Engineer: The target is an AraC-family transcriptional regulator from Prevotella corporis, possibly just one domain of it: MHTVKEYANHLNVSVKTLTNSVGASSCSTPLKIINDKSILEAKRQLCYTDLKIKEIAFRLGFDEPSYFLKFFKRQTGILPAEFRVL

The starting nanobody, numbered sequentially along the chain, is: QVQLVESGGGSVQAGGSLRLSCAASGQDLELYFFGWFRQAPGKEREGVAALGWSGSRTYYADSVKGRFTVSLDNAKNTVYLQMNSLKPEDTALYYCAALEPSGRGFLYENNVDYWGQGTQVTVSA

Predicted complex (target, then binder):
């Protein structure tokens, strides 16, 4: 669930809308924009819900918690549990 | 899916030091904070200290700040609690715990997913 189209549909955003935003800002790829949106949603759920991190991972479309952990750390530099307590 | 084995408990005189160890094993250890709870006779179990898997986020109960240090060795999957300047009030059964923090509190017993068996610490006057 990591193609540009899948991410855009999951985040309730059209690929055309994302492309237009990138064009105005220049330099950002569609995948980077989708990843930025996924990270914002992850942060929102970590901060504003009591959901288990495994549950957050599955709601965001990761098949395994380990993929979410790796993704989140790659994008933010810290693990989700550590982010939650900032 | 996580197993926790404590060691290092014992008896010490007030002012002394002990180091507790907790060997962690299982899947997805990075999901959790790891930490220590304690239960004195006749009291409820309380949170003592915890840290995240990377070691960069730590928490301490007010009663142990400045005296206790929690740390993690990722190569050995082992959590440590260095206890200095021990007081008789620190006498308790100490438990290693794996927990996911939530908005209701960090060192809250209800956040604990896995417990160790406990190791006794006794501090004599």
């Amino acid at each position: 669930m990591h193609t540009v189209k899948e991410y855009a549909n999951h985040l309730n955003v059209s690929v055309k809308t994302l492309t237009n935003s990138v064009g105005a800002s220049s330099c950002s790829t569609p995948l980077k924009i989708i990843n930025d949106k996924s990270i914002l949603e992850a942060k929102r759920q970590l901060c504003y819900t009591d959901l288990k991190i495994k549950e957050i991972a599955f709601r965001l479309g990761f098949d395994e918690p380990s993929y979410f952990l790796k993704f989140f750390k790659r994008q933010t530099g810290i693990l989700p549990a550590e982010f939650r307590v900032l | 899916q996580v197993q926790l084995v404590e060691s290092g408990g014992g008896s010490v005189q007030a002012g002394g030091s002990l180091r507790l160890s907790c060997a962690a094993s299982g899947q997805d250890l990075e999901l959790y904070f790891f930490g220590w709870f304690r239960q004195a006779p006749g009291k409820e179990r309380e949170g003592v200290a915890a840290l995240g898997w990377s070691g960069s986020r730590t928490y301490y109960a007010d009663s142990v700040k400045g005296r206790f240090t929690v740390s993690l060795d990722n190569a050995k999957n082992t959590v440590y609690l260095q206890m200095n300047s021990l007081k008789p009030e620190d006498t308790a059964l100490y438990y290693c715990a794996a927990l996911e923090p939530s908005g209701r509190g960090f060192l809250y017993e209800n956040n604990v997913d896995y417990w160790g068996q406990g190791t006794q610490v006794t501090v004599s006057a």

Analyst: All structures and effects here are predictions from a structural model, plausible but untested by experiment.

Engineer: What does F33Y+F106I do to the starting nanobody?

Analyst: Predicted affinity decreases sharply, and the mutant has no reliable docked position. In the starting design, F33 in CDR1 lies against the target's A81, E82 and V85, while F106 in CDR3 also touches V85. A hydroxyl added to the first ring may be hard to bury there, but either mutation could be responsible.

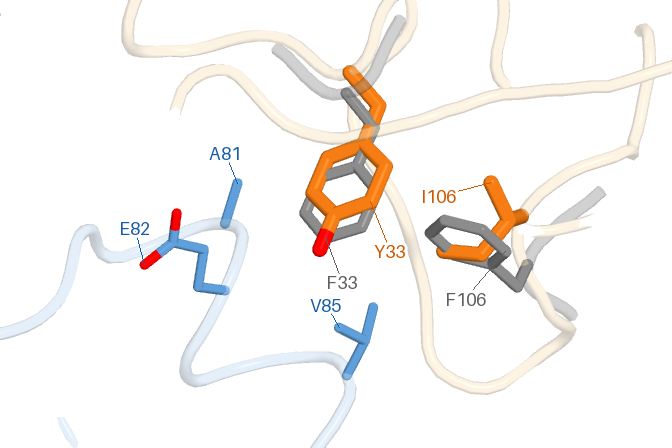
F33Y+F106I by target A81, E82 and V85, with old side chains gray, new ones orange and target residues blue. Here and below, any dashes link polar atoms that lie close in one sampled model; the text follows the consensus of the predictions, so the two can differ.

Engineer: How about D28T+L31V+P101Y+S102Y?

Analyst: It ranks far worse, again without a trustworthy complex. The nanobody's L31 normally nestles among target I53, K54, P65 and L69, a largely hydrophobic patch that a shorter valine may not fill. Its P101 sits on target A81 and V85 and makes a backbone hydrogen bond to R84, where tyrosine could be too bulky. D28 and S102 only graze the target.

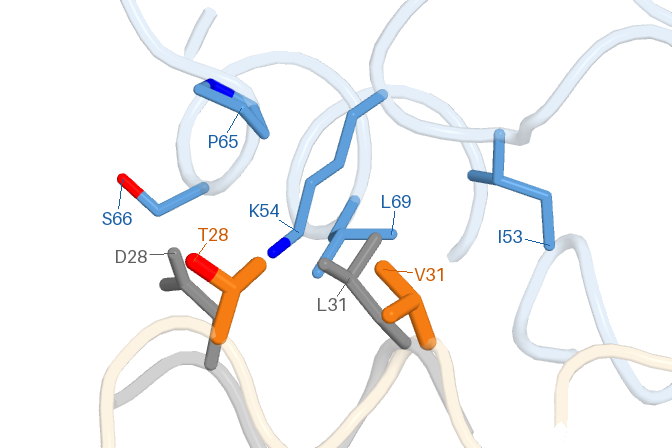
L31V and D28T near target I53, K54, P65, S66 and L69.

Engineer: And G103A+N111F?

Analyst: Predicted binding is essentially unchanged, so the starting design remains the running best. In CDR3, G103 makes a backbone hydrogen bond to target D50, whereas alanine rests against target C47 instead, perhaps an even trade. Position 111 only brushes the target's K52 with either side chain.

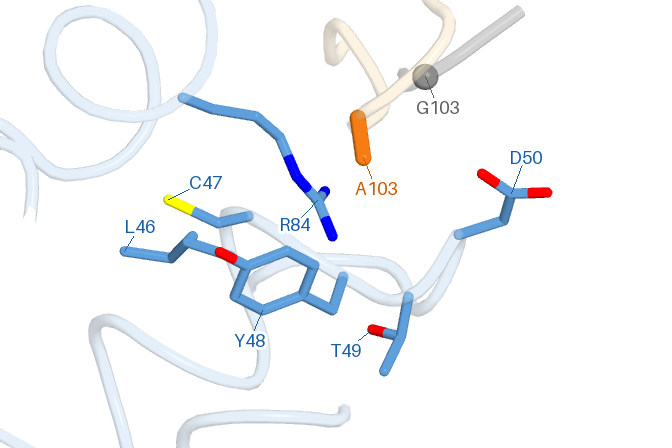
G103A beside target L46 through D50 and R84.

Engineer: What happens with F33M+S54K+E100W?

Analyst: This mutant is predicted to bind much worse, and its placement is uncertain. Three established contacts are altered at once: the F33 ring, the hydrogen bonds from S54 in CDR2 to target E82, and the hydrogen bond from E100 in CDR3 to the backbone of target I53. Lysine might seem a natural partner for E82, but its long chain probably cannot reproduce serine's close geometry.

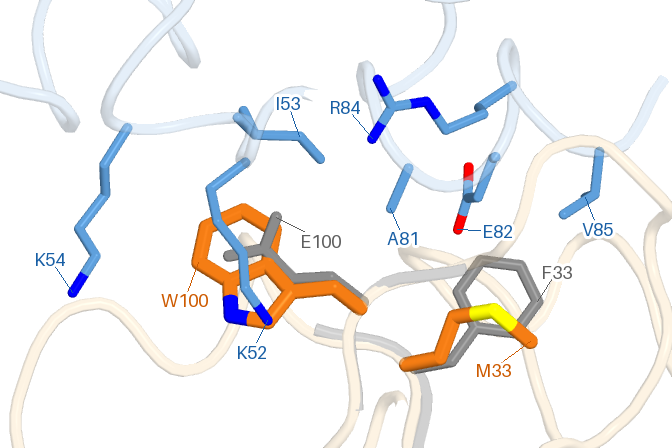
E100W and F33M, laid onto the earlier pose, near target K52, I53, K54, A81, E82, R84 and V85.

Engineer: What about S56D+G103R+E109P?

Analyst: Predicted affinity increases, making this the running best. Where glycine offered only its backbone, R103 extends along target C47, Y48 and T49, hydrogen-bonds to the T49 backbone and forms a salt bridge with D50. The nanobody's Y32 also gains a hydrogen bond to target K54. Neither D56 nor P109 holds a lasting contact, so arginine is the likeliest contributor, though the others could act through loop shape.

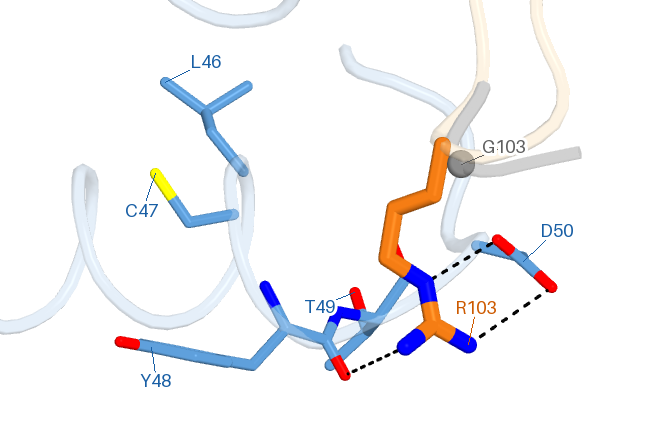
G103R alongside target L46, C47, Y48, T49 and D50.

Engineer: On that background, what does L31V+G52N+D113W do?

Analyst: It is predicted to be strongly deleterious, with no dependable binding mode. Valine again shortens the nanobody's reach into the hydrophobic patch. Asparagine adds a side chain where G52 in CDR2 skims target E82, which may cause crowding, and tryptophan removes the salt bridge from D113 in CDR3 to target K52.

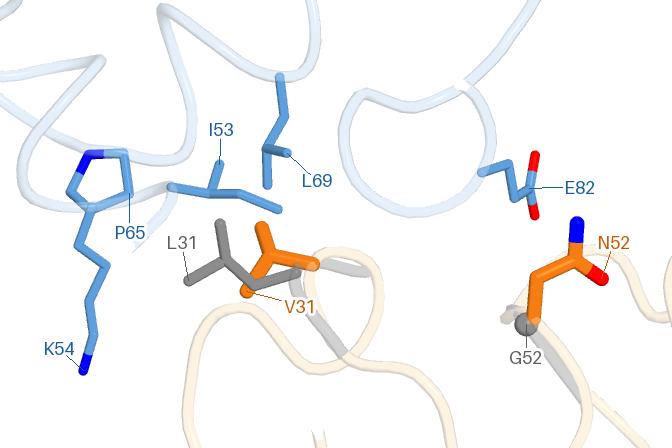
L31V and G52N, laid onto the earlier pose, near target I53, K54, P65, L69 and E82.

Engineer: How does D28N+D113A fare?

Analyst: It ranks better and becomes the running best. The contacts do not explain why. N28 in CDR1 grazes target P65 and S66 as aspartate did, adding only a faint touch on L69. A113 gives up the salt bridge to target K52, the nanobody's Y32 loses its hydrogen bond, and its E100 lets go of target I53. Removing two negative charges may help, and that salt bridge appears dispensable.

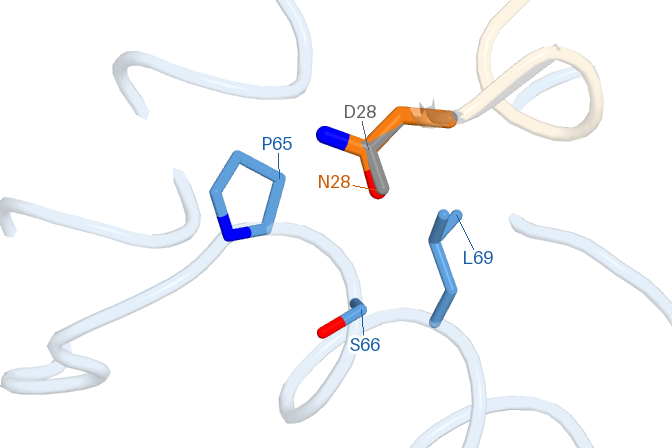
D28N next to target P65, S66 and L69.

Engineer: What is the effect of F106L+Y108S?

Analyst: The pair is predicted to be neutral and is not kept. Leucine makes lighter contact with target V85 than phenylalanine did, and position 108 stays clear of the target either way. The nanobody's R104 picks up a salt bridge with target D50. Neither of these CDR3 aromatic rings seems essential.

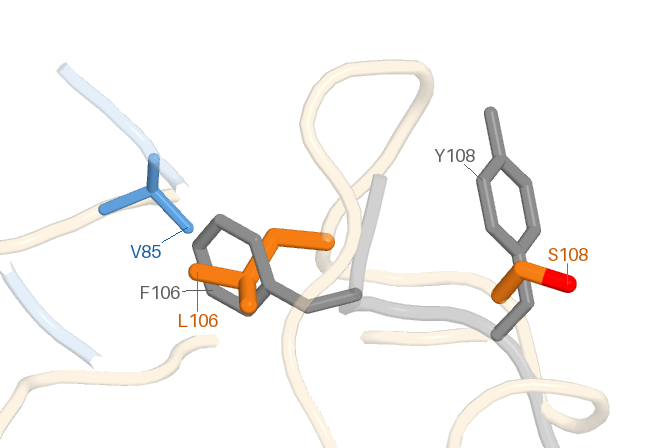
F106L and Y108S with target V85.

Engineer: And F34M+P101A+G105R+F106L?

Analyst: Predicted binding is improved, and all four mutations join the running best. A101 keeps proline's backbone hydrogen bond to target R84 and its contact with A81, but leans on R84 in place of V85. M34, R105 and L106 have no persistent target contact. Elsewhere, the nanobody's N28 settles onto target P65 and its W53 leaves target L79. Replacing a proline and a glycine may reshape CDR3 favorably, but no one mutation can be credited.

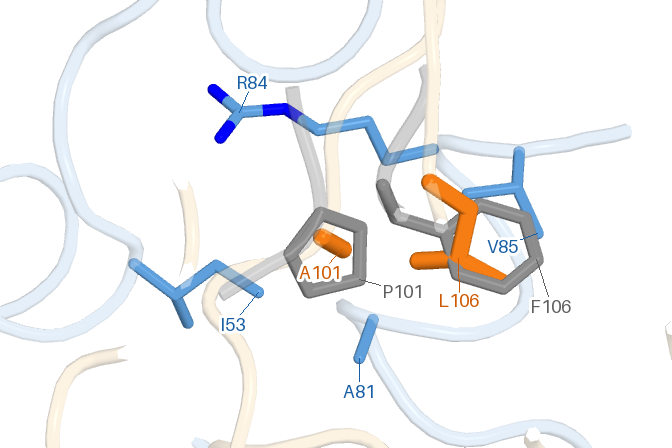
P101A and F106L near target I53, A81, R84 and V85.

Engineer: What does N28H+W53L+E100Q give?

Analyst: A large decrease in predicted affinity, despite similar contacts. H28 still sits on target P65, and L53 in CDR2 retains tryptophan's backbone hydrogen bond to target E82. The visible difference is that Q100 scarcely reaches target K52, against which glutamate rested. Losing a negative charge beside that lysine could matter, as could losing tryptophan's support of the loop, but the contacts hardly account for so large a drop.

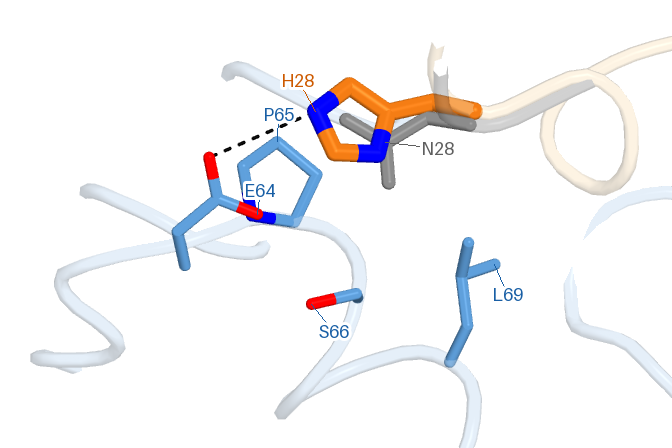
N28H beside target E64, P65, S66 and L69.

Engineer: How about N28F+L31W+S54K+S102L?

Analyst: Predicted binding is greatly reduced, and no convincing complex forms. Tryptophan may overfill the target patch that holds L31, just as valine may underfill it. Lysine again removes the serine hydroxyl that bonds to target E82. The mutant also puts larger hydrophobic groups by target P65 and near R84 and V85, so the cause cannot be singled out.

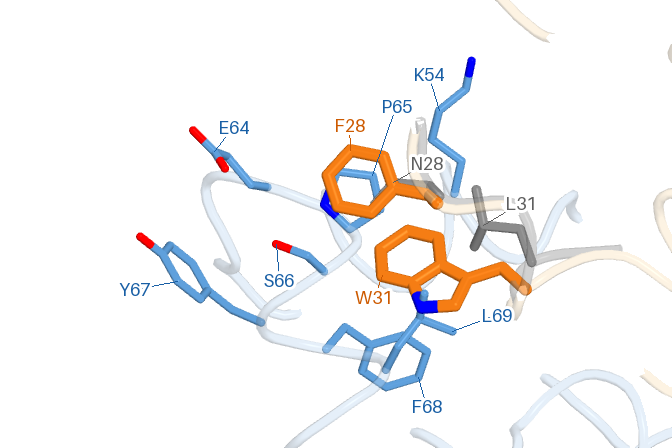
L31W and N28F, laid onto the earlier pose, near target K54 and E64 through L69.

Engineer: What about N28D+R57S+E100D+A101P?

Analyst: That ranks much worse than the running best. D28 has only a glancing contact with target P65 and S66, and serine in CDR2 loses R57's contact with target L86, while D100 stays on target K52. P101 lies against target I53 and A81 without the hydrogen bond to R84, and the nanobody's R103 also leaves R84. Proline made that bond in the starting design, so the loop as a whole has probably shifted. New contacts from the nanobody's Y59 to target V85 do not compensate.

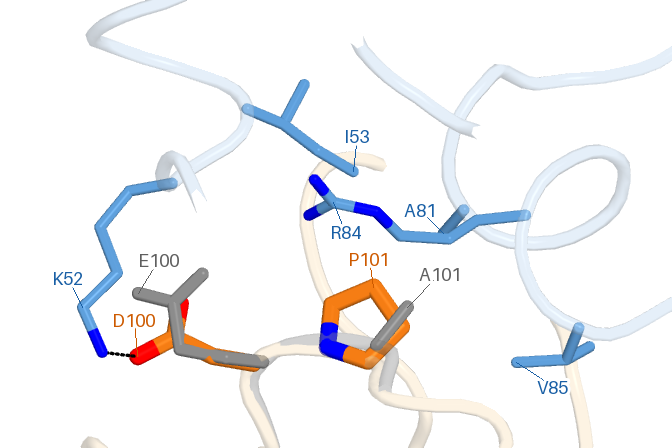
A101P and E100D near target K52, I53, A81, R84 and V85.

Engineer: And E30D+S54I?

Analyst: This mutant is predicted to bind worse. D30 in CDR1 touches target L79 just as glutamate did. I54 keeps the backbone hydrogen bond to target E82 and gains contact with K73 and L79, but cannot make serine's side-chain hydrogen bond. The nanobody's G55 adds a backbone bond to E82, while its N28 slips off target P65. The hydroxyl may be worth more than the extra hydrophobic contact.

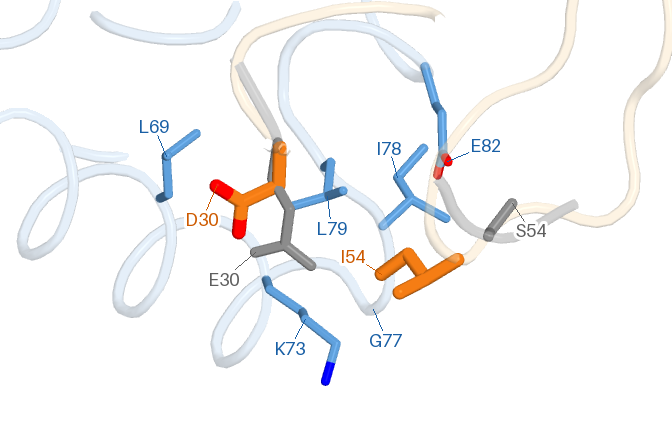
S54I and E30D near target L69, K73, G77, I78, L79 and E82.

Engineer: What happens with N28L+F33N?

Analyst: Predicted affinity decreases steeply, and the nanobody cannot be placed with confidence. Leucine replaces the asparagine on target P65, and a small polar amide replaces the ring covering target A81, E82 and V85. I suspect F33N more, since the earlier mutants lacking F33 also lost their defined position, though N28L may contribute.

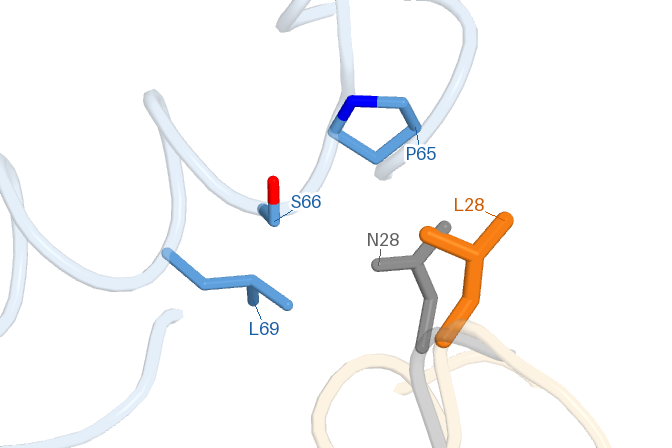
N28L, laid onto the earlier pose, by target P65, S66 and L69.

Engineer: How does L31V+F33D+G52Q+R103H compare?

Analyst: It ranks far worse, with no credible docking. Both hydrophobic CDR1 contacts are altered, and aspartate would bring a negative charge up to target E82, which glutamine at nanobody position 52 might also crowd. By now R103 lies against target C47 and R84 and hydrogen-bonds to the C47 backbone, and histidine may lack the reach to do the same.

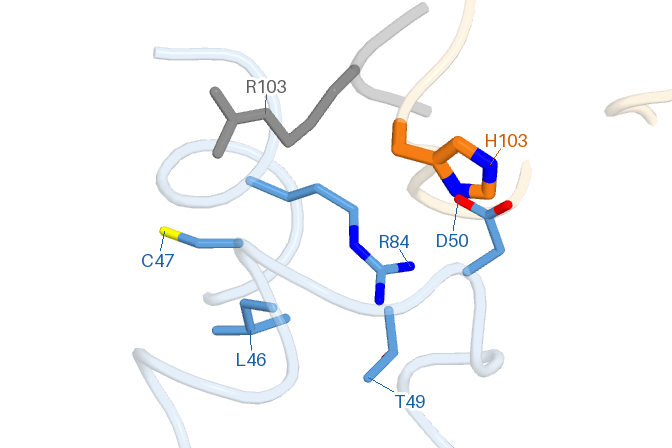
R103H, laid onto the earlier pose, near target L46, C47, T49, D50 and R84.

Engineer: And R57K+Y59F+R103Q?

Analyst: Predicted binding is about the same, so the running best stands. Q103 reproduces arginine's hydrogen bond to the target C47 backbone and its contacts with C47 and R84, suggesting that a long, flexible hydrogen-bond donor suffices without the charge. In CDR2, K57 rests on target E82 instead of L86, and F59 sits more firmly on target V85 than tyrosine did.

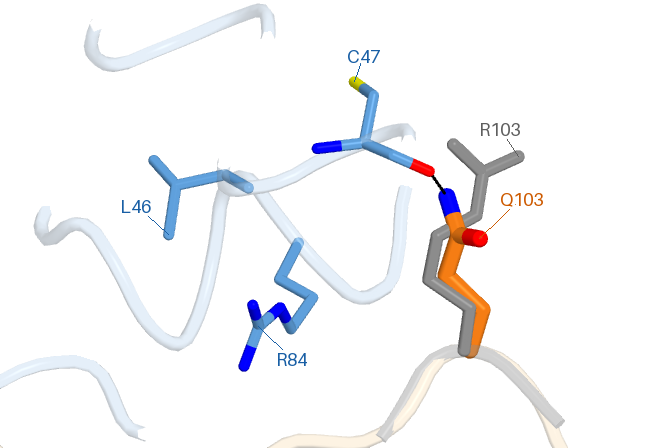
R103Q next to target L46, C47 and R84.

Engineer: Which design is best overall?

Analyst: The one combining S56D+G103R+E109P, D28N+D113A and F34M+P101A+G105R+F106L. It is predicted to bind far better than the starting nanobody, with a confidently modelled interface: QVQLVESGGGSVQAGGSLRLSCAASGQNLELYFMGWFRQAPGKEREGVAALGWSGDRTYYADSVKGRFTVSLDNAKNTVYLQMNSLKPEDTALYYCAALEASRRRLLYPNNVAYWGQGTQVTVSA

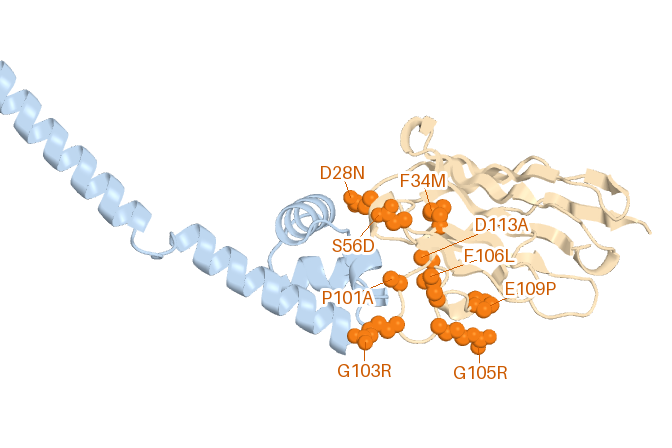
The final complex, with the target pale blue, the nanobody pale orange and side chains that differ from the start as orange spheres.

Engineer: So what does this target want from a binder?

Analyst: The predictions favor two hydrophobic anchors in CDR1: leucine at 31 against target I53, K54, P65 and L69, and phenylalanine at 33 over target A81, E82 and V85. In CDR2, they favor backbone hydrogen bonds from W53 and S54 to target E82, reinforced by the serine hydroxyl. In CDR3, they favor glutamate at 100 beside target K52, alanine at 101 with its backbone bonded to target R84, and arginine or glutamine at 103 reaching target C47. At the edges, the nanobody's N28, E30 and R57 rest on target P65, L79 and L86, respectively.

Every mutation was assessed alongside others, so individual effects are inferred. Still, the predictions argue against resizing either anchor or making it polar, adding a side chain at nanobody position 52, or replacing S54 with something bulky. The nanobody's F106 and D113 appear to be expendable.